# A nanobody against a recombinase catalytic domain

The binder covers a largely hydrophobic surface formed by a helix near the target's C-terminus, an adjoining strand and the end of an earlier helix. The target is a resolvase/invertase-type recombinase catalytic domain-containing protein from Erysipelotrichales, and the binder is a 123-residue nanobody.

Target sequence: MKQQRAWIHCRVLAESSRNLLNYQEEVLSNLADDNNLKIVGVTKSISSGKNFNSFDMQKLITHIKRHDIDIILVTSRKRISIYDDLYEEFEMLCKMHDVLIISLKDIEDIISNIFSNC

Starting nanobody: QVQLVESGGGLAQAGGSLRLSCAASGRTFSIIIMAWFRQPPGKEREFVAAGIGYRGSTYYADSVKGRFTISRDNAKNTVYLQMNSLKPEDTAVYYCAAFDYSKAGGNYRFQYWGQGTQVTVSS

A model of the two together, with the target as the first chain:
Amino acid sequence: MKQQRAWIHCRVLAESSRNLLNYQEEVLSNLADDNNLKIVGVTKSISSGKNFNSFDMQKLITHIKRHDIDIILVTSRKRISIYDDLYEEFEMLCKMHDVLIISLKDIEDIISNIFSNC
Amino acid sequence: QVQLVESGGGLAQAGGSLRLSCAASGRTFSIIIMAWFRQPPGKEREFVAAGIGYRGSTYYADSVKGRFTISRDNAKNTVYLQMNSLKPEDTAVYYCAAFDYSKAGGNYRFQYWGQGTQVTVSS
Repeated sequence: MKQQRAWIHCRVLAESSRNLLNYQEEVLSNLADDNNLKIVGVTKSISSGKNFNSFDMQKLITHIKRHDIDIILVTSRKRISIYDDLYEEFEMLCKMHDVLIISLKDIEDIISNIFSNC
Repeated sequence: QVQLVESGGGLAQAGGSLRLSCAASGRTFSIIIMAWFRQPPGKEREFVAAGIGYRGSTYYADSVKGRFTISRDNAKNTVYLQMNSLKPEDTAVYYCAAFDYSKAGGNYRFQYWGQGTQVTVSS
């Protein structure tokens, strides 16, 4: 089966949190390795998450539209946008191009739900 | 779609061991979480173990911690449950389940389930 291509996207609000970009990349690289995903790109952005105007977000959007990516990995949905409606807009773009967004926070929530409901 | 097939169930003595296998086939690339559940006679289905990827974090119900080990071979798309120090209370139908992240529609229910394999532990 063809190895799926993953893009790692990292974002923090301020330069003072720059070390968290490396942390995000590390944990997402581990997730990709654990699931036999080929890492084909990484974006690390210092930006507000209030729009998609950053160079890194535009680069990511370009690769989505080129069909270069199968999966986008983030630590949480907020790495893409702090606004739910903008996140949903981005998710729709990904869906149109057969790109799946996978969030570590969502995985953690799934695991927590198993213990709460089963 | 994804199909899950369990094997390795059977009869064991208390204190013994069994290894369950669950082979996954189909479009498995978005299956991030695989899990084992069990249904004891006359009881509701309960969580046993879950794993994220083949080297990632593992999670266990308190009743099986230290005795059961979940593992995954991504090359074979197979998840295993090594069950050691078996007790009569472990008697149940064991189900493999997979969470397909691409079909998560806002709830946390596993979408794919195997047919189940019977494990019976006698005194």

All structures, and all verdicts on whether binding rises, falls or holds, come from computation rather than measurement. Numbering is sequential along each chain, with no antibody scheme. Mutations are always in the binder, and each mutant is made from, and compared with, the best design so far.

## The CDR loops across the hydrophobic surface

Is it true that F29W, I33T, Y54F and S102N would leave binding unaffected?

Prediction: Yes, essentially unaffected, although the pose shifts. In CDR1, Trp29 trades target Gln4 for Leu100, while the smaller, polar Thr33 loses target Ile110 and only grazes Ile111. In CDR2, Phe54 leaves target Asp34 to lie against Leu31, Asn35, Ile102 and Ile107. CDR3's Asn102 still meets target Leu100. Gains and losses may cancel, and the starting design stays.

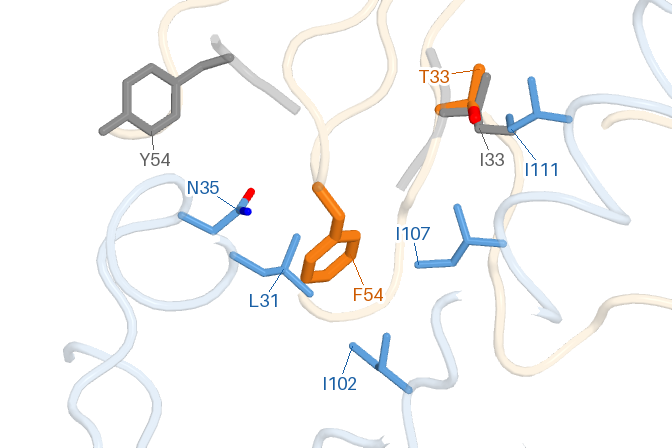
Y54F and I33T near target Leu31, Asn35, Ile102, Ile107 and Ile111, with the old binder laid onto the new pose, old side chains gray, new ones orange and target residues blue. These views use one predicted model apiece and draw its polar contacts as dashes; only those that persist from model to model count as bonds in the text.

How does Y101Q rate: helpful, harmful or neutral?

Prediction: Harmful, with plainly weaker binding. CDR3's Tyr101 rests against target Leu100, Ile102, Asp106 and Ile110, and hydrogen-bonds to Asp106 and the Ser103 backbone. With glutamine, the binder cannot be placed reliably. Glutamine can form hydrogen bonds, so the missing ring and shorter reach are the likely problem.

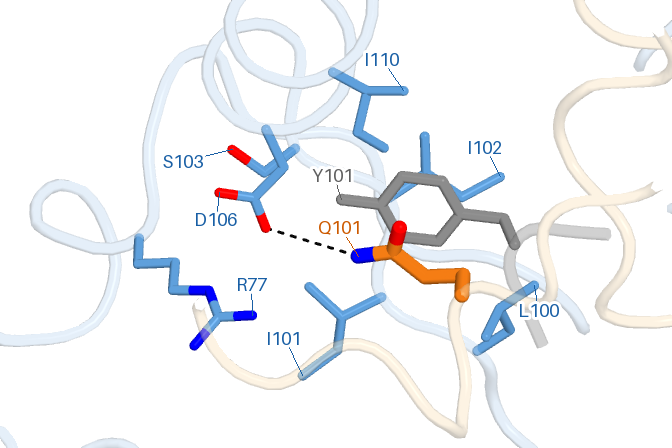
Y101Q with target Leu100, Ile102, Ser103, Asp106 and Ile110.

Would S30W, G53S, S102Y and F110H disrupt binding?

Prediction: Yes, severely, and no trustworthy pose emerges. Binder Ser30 and Ser102 sit by target Leu100, where two added rings may crowd each other. Gly53 only brushes target Asp34 and Asn35, while Phe110 has a hydrophobic contact with target Ile114 that histidine may serve less well. The blame cannot be divided.

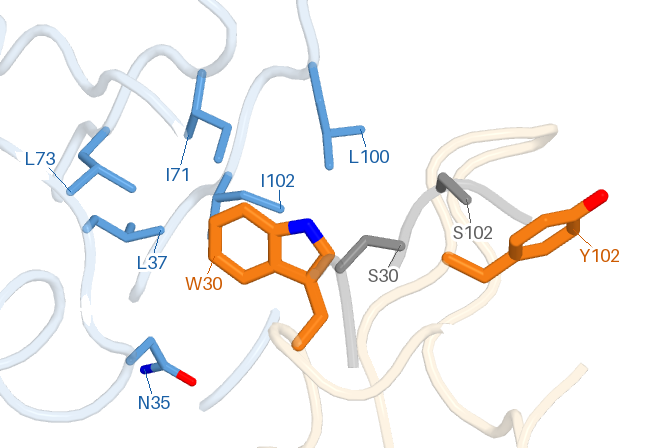
S30W and S102Y near target Leu37, Ile71, Leu100 and Ile102.

Is binding preserved, improved or reduced following I33D, G53R, F99D and S102D?

Prediction: Greatly reduced, with the binder's placement uncertain. Binder Ile33 covers target Ile110 and Ile111, Phe99 meets Ile110, and Ser102 meets Leu100. Aspartates here would put charges against hydrocarbon, a plausible cost. The effect of arginine at 53 cannot be separated from theirs.

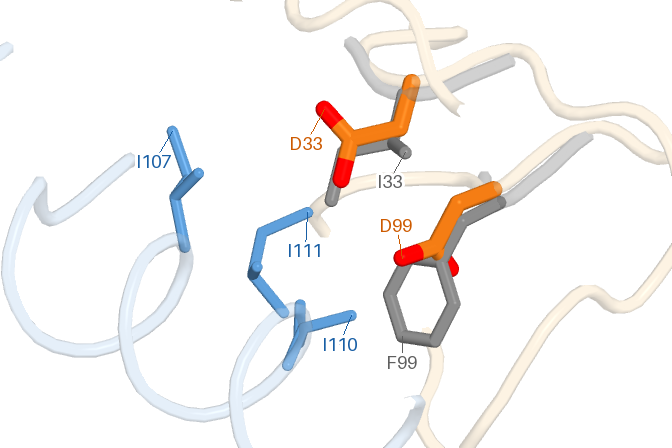
I33D and F99D by target Ile107, Ile110 and Ile111, with the mutant laid onto the earlier design's pose.

Is it true that R55K, G56V, Y59M and F99E would make no difference to binding?

Prediction: No, binding drops sharply, and the modelled complex is unreliable. Binder Arg55 and Gly56 only skim the target near Asp34, but Tyr59 lies against Ile111 and Phe99 against Ile110. Removing both rings while bringing a charge to the hydrophobic helix may explain the drop.

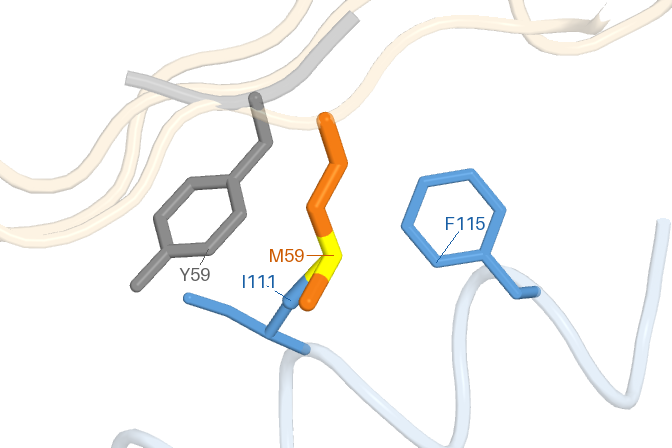
Y59M beside target Ile111 and Phe115.

## Along the C-terminal helix

Does Y108M help, hurt or do neither?

Prediction: It helps. CDR3's Tyr108 touches target Asp109, Ile110 and Asn113, and methionine keeps only Ile110 and Asn113. The pose shifts: binder Phe29 gains target Ile71 and Leu100, and Ile32 trades Ile102 for Ile110, while Ile33 and Phe47 lose some helix contact. A flexible side chain may let the whole binder settle better. This becomes the best design so far.

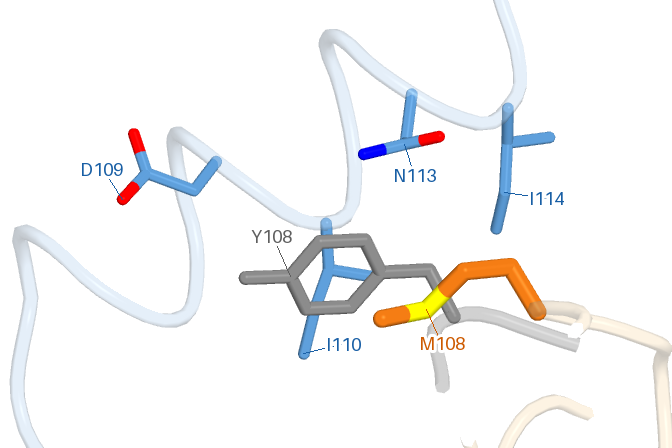
Y108M with target Asp109, Ile110, Asn113 and Ile114.

Would I32F and F99Q disrupt binding?

Prediction: Yes, badly, leaving no dependable pose. Binder Ile32 contacts target Ile107 and Ile110, and Phe99 contacts Ile110 and Ile114. Changing both neighbors of Ile110 may unsettle this design, but the pair says little about either mutation alone.

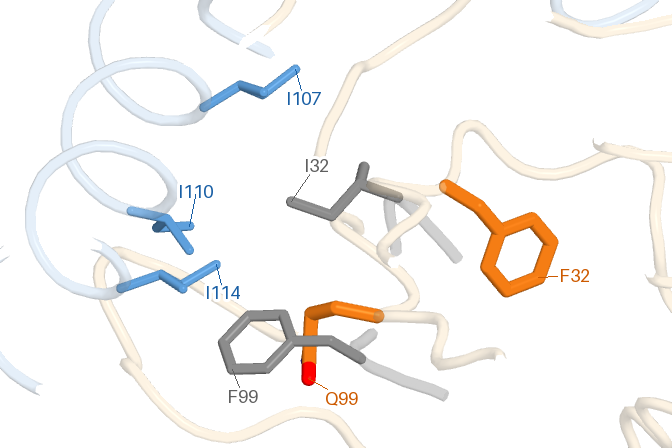
I32F and F99Q near target Ile107, Ile110 and Ile114.

## Between the helices and beside the strand

Following I32F, I52V, G53R and G56D, is binding preserved, improved or reduced?

Prediction: Improved. Binder Phe32 keeps target Ile107 but gives up Ile110, and the smaller Val52 still reaches Ile111. Where Gly53 hardly meets target Asn35, Arg53 leans on it and adds a backbone hydrogen bond. Position 56 makes no lasting contact before or after. Binder Tyr54 also gains target Glu108, and Arg55 a backbone hydrogen bond with Asp34. A better-seated CDR2 may be responsible, and all four mutations are carried forward.

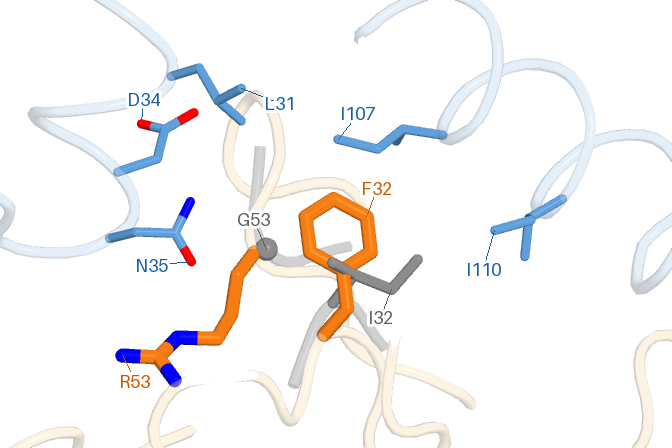
I32F and G53R with target Leu31, Asp34, Asn35, Ile107 and Ile110.

Is it true that F32A and F110R would leave binding unchanged?

Prediction: No, binding falls steeply, and the binder finds no convincing placement. Alanine removes the ring touching target Ile107, and arginine puts a charge where CDR3's Phe110 meets target Ile114. Either loss of hydrophobic cover could matter.

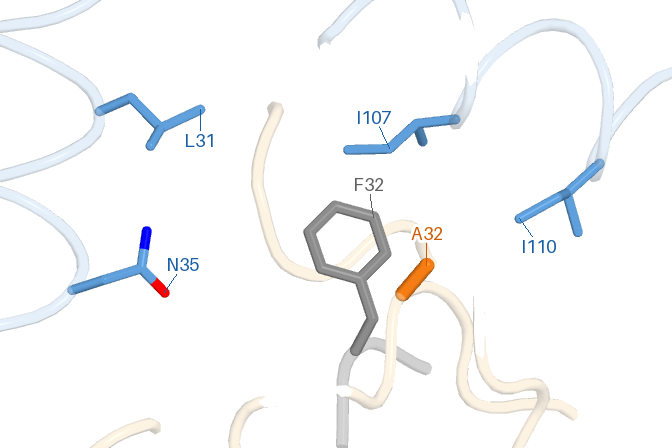
F32A near target Leu31, Asn35, Ile107 and Ile110.

How do F32L and Y101E rate: helpful, harmful or neutral?

Prediction: Very harmful. Binder Leu32 keeps target Ile107 and adds Ile110, but Glu101 only brushes Leu100, Ile101 and Ile110, losing the tyrosine's hydrogen bonds. CDR2's hydrogen bonds with target Asn35 and Glu108 also go. Given Y101Q, position 101 is the likelier culprit, perhaps worsened by repulsion from target Asp106.

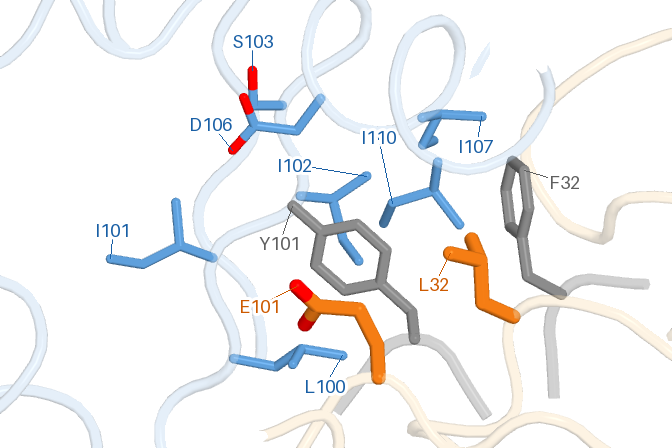
Y101E and F32L with target Leu100, Ser103, Asp106, Ile107 and Ile110.

Would D56N and Y101D disrupt binding?

Prediction: Yes, severely. Binder position 56 stays clear of the target, while Asp101 retains only a faint contact with target Ile110. The pose shifts and CDR2 again loses hydrogen bonds, which a new salt bridge from binder Arg27 to target Asp98 does not appear to offset. Like glutamine and glutamate, aspartate seems unable to fill the tyrosine's site.

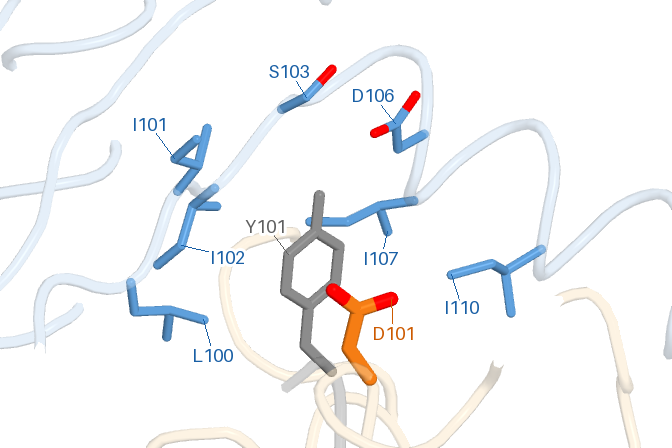
Y101D with target Ile102, Ser103, Asp106 and Ile110.

## CDR3 around target Ile110

Is binding preserved, improved or reduced by F99Q and Q111H?

Prediction: Improved. Binder Gln99 keeps target Ile110 and releases Ile114, while position 111 has no lasting contact either way. Binder Tyr101 gains a hydrogen bond to the target Ile101 backbone, and Ala104 meets Ile110 as Met108 leaves it. CDR3 may be settling more favorably, though neither mutation is isolated. Both are kept. Phe32 and Gln99, an unfavorable pair earlier, now coexist, suggesting that the surrounding residues matter.

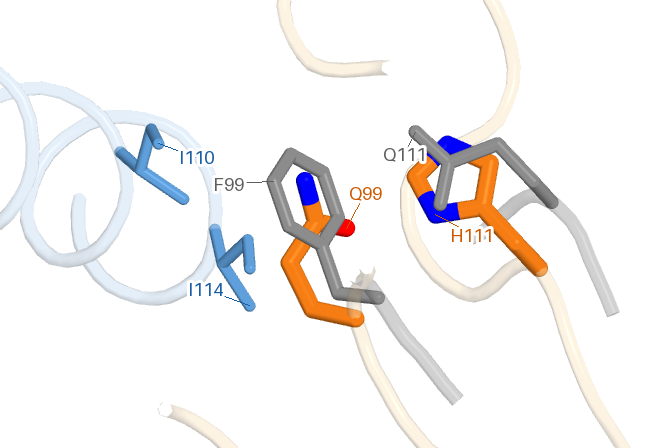
F99Q and Q111H near target Ile110 and Ile114.

## CDR1 and CDR2 around target Asn35 and Ile111

Is it true that F32S and V52M would leave binding unaffected?

Prediction: No, binding drops greatly. Binder Phe32 by now spans target Leu31, Asn35, Ile102 and Ile107, whereas serine reaches only Ile107. Met52 adds target Ile107 to its Ile111 contact, but Tyr54 loses Leu104 and its hydrogen bond to Glu108. The lost ring, extra bulk at 52, or both could be responsible.

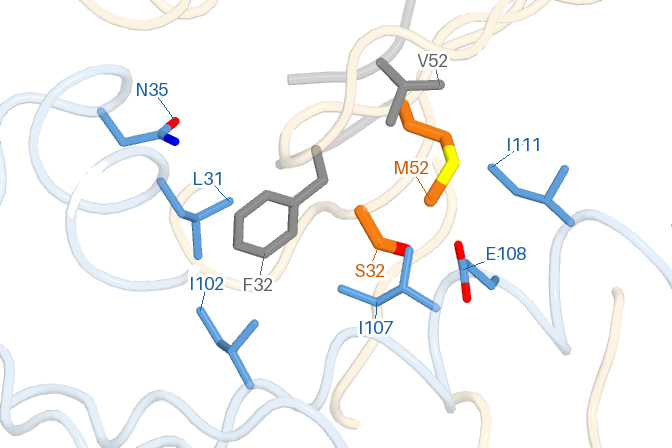
F32S and V52M with target Leu31, Asn35, Ile102, Ile107 and Ile111.

Do S30I, F32M, Y54F and S102D help, hurt or do neither?

Prediction: They hurt considerably. Binder Met32 keeps only target Ile107. Phe54, lacking the hydroxyl, cannot hydrogen-bond to target Glu108 and moves toward Asn35 and Ile102. Positions 30 and 102 still just graze target Leu100. Y54F is tolerated in the first mutant, so the loss may owe more to position 32, or to a Glu108 bond that the starting design lacks.

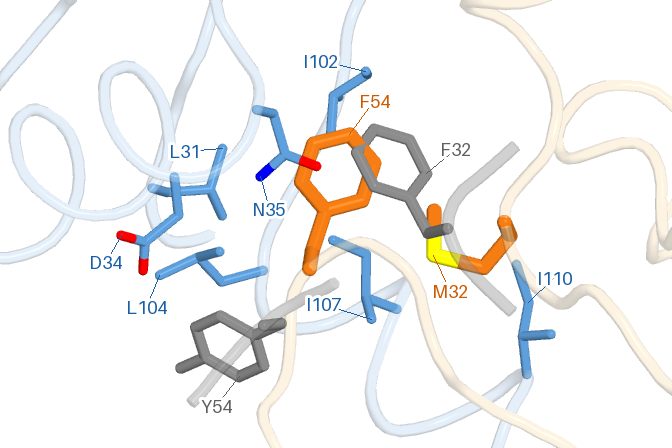
Y54F and F32M with target Leu31, Asn35, Ile102, Leu104 and Ile107.

Would I33L and R53T disrupt binding?

Prediction: No, they enhance it. Binder Leu33 keeps target Ile111 and adds Phe115. Thr53 hydrogen-bonds to target Asn35 in place of Arg53's backbone bond, and binder Phe29 and Ile31 gain backbone hydrogen bonds with that same asparagine. Binder Asp56 no longer sits near the like-charged target Asp34. These gains seem to outweigh Tyr101's lost hydrogen bond to target Asp106, and both mutations are kept.

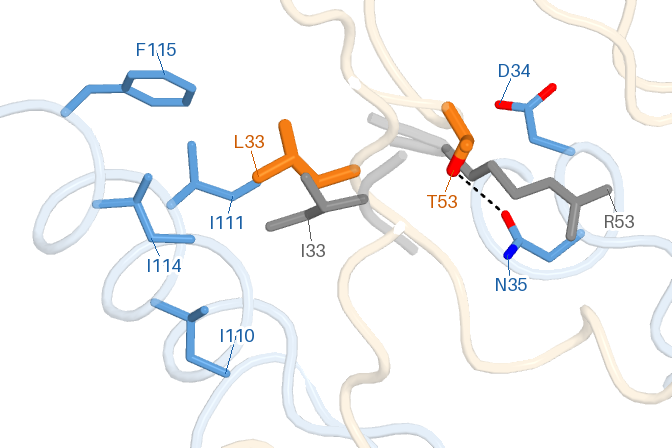
I33L and R53T with target Asp34, Asn35, Ile111 and Phe115.

Is binding preserved, improved or reduced following V52F?

Prediction: Greatly reduced, with no credible pose. Binder Val52 sits against target Ile111, and a phenyl ring probably needs more room than this site offers. That fits the acceptable isoleucine and valine here and the poor showing of the Met52 mutant.

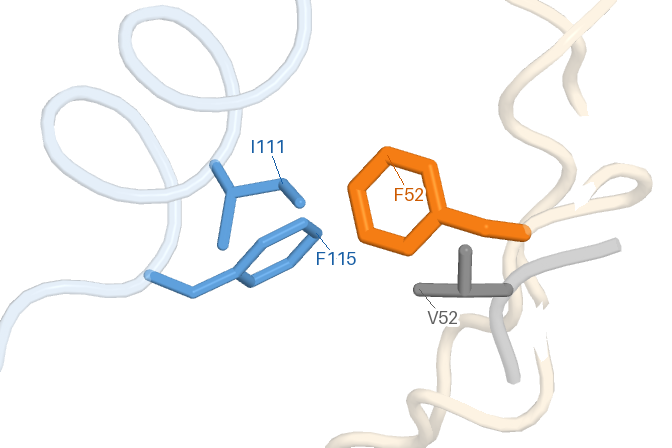
V52F beside target Ile111 and Phe115.

## What this surface wants from a binder

The best design overall carries I32F, I33L, I52V, G53T, G56D, F99Q, Y108M and Q111H. It is predicted to bind far better than the start, with a confidently modelled interface.

Final nanobody: QVQLVESGGGLAQAGGSLRLSCAASGRTFSIFLMAWFRQPPGKEREFVAAGVTYRDSTYYADSVKGRFTISRDNAKNTVYLQMNSLKPEDTAVYYCAAQDYSKAGGNMRFHYWGQGTQVTVSS

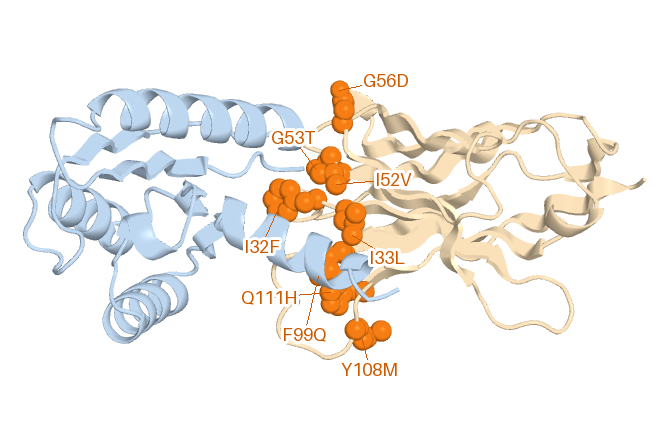
The final complex, with the target pale blue, the binder pale orange and side chains that differ from the start as orange spheres.

The predictions favor two aromatic anchors. Binder Tyr101 lies against target Ile102, Asp106, Ile107 and Ile110 while hydrogen-bonding to the strand's backbone. Phe32 bridges target Leu31, Asn35, Ile102 and Ile107, although its replacements are only tested alongside other mutations.

Over target Ile111 and Phe115, they favor hydrophobic side chains of fitting size: leucine at binder position 33 and compact valine at 52, supported by Phe47 and Tyr59. In CDR3, they favor methionine over tyrosine at 108, perhaps indirectly, and accept neutral glutamine at 99 in the right setting.

At the polar rim, they favor hydrogen-bonding partners: binder Thr53 and the CDR1 backbone for target Asn35, and Tyr54 with a salt-bridging Arg55 for target Glu108.

The changes to avoid, by these predictions, are loss of the ring at 101 and a bulky residue at 52. Less certainly, since they come from combined mutations, they include smaller side chains in place of Phe32 and charges facing the helix's isoleucines from 33, 99 or 110.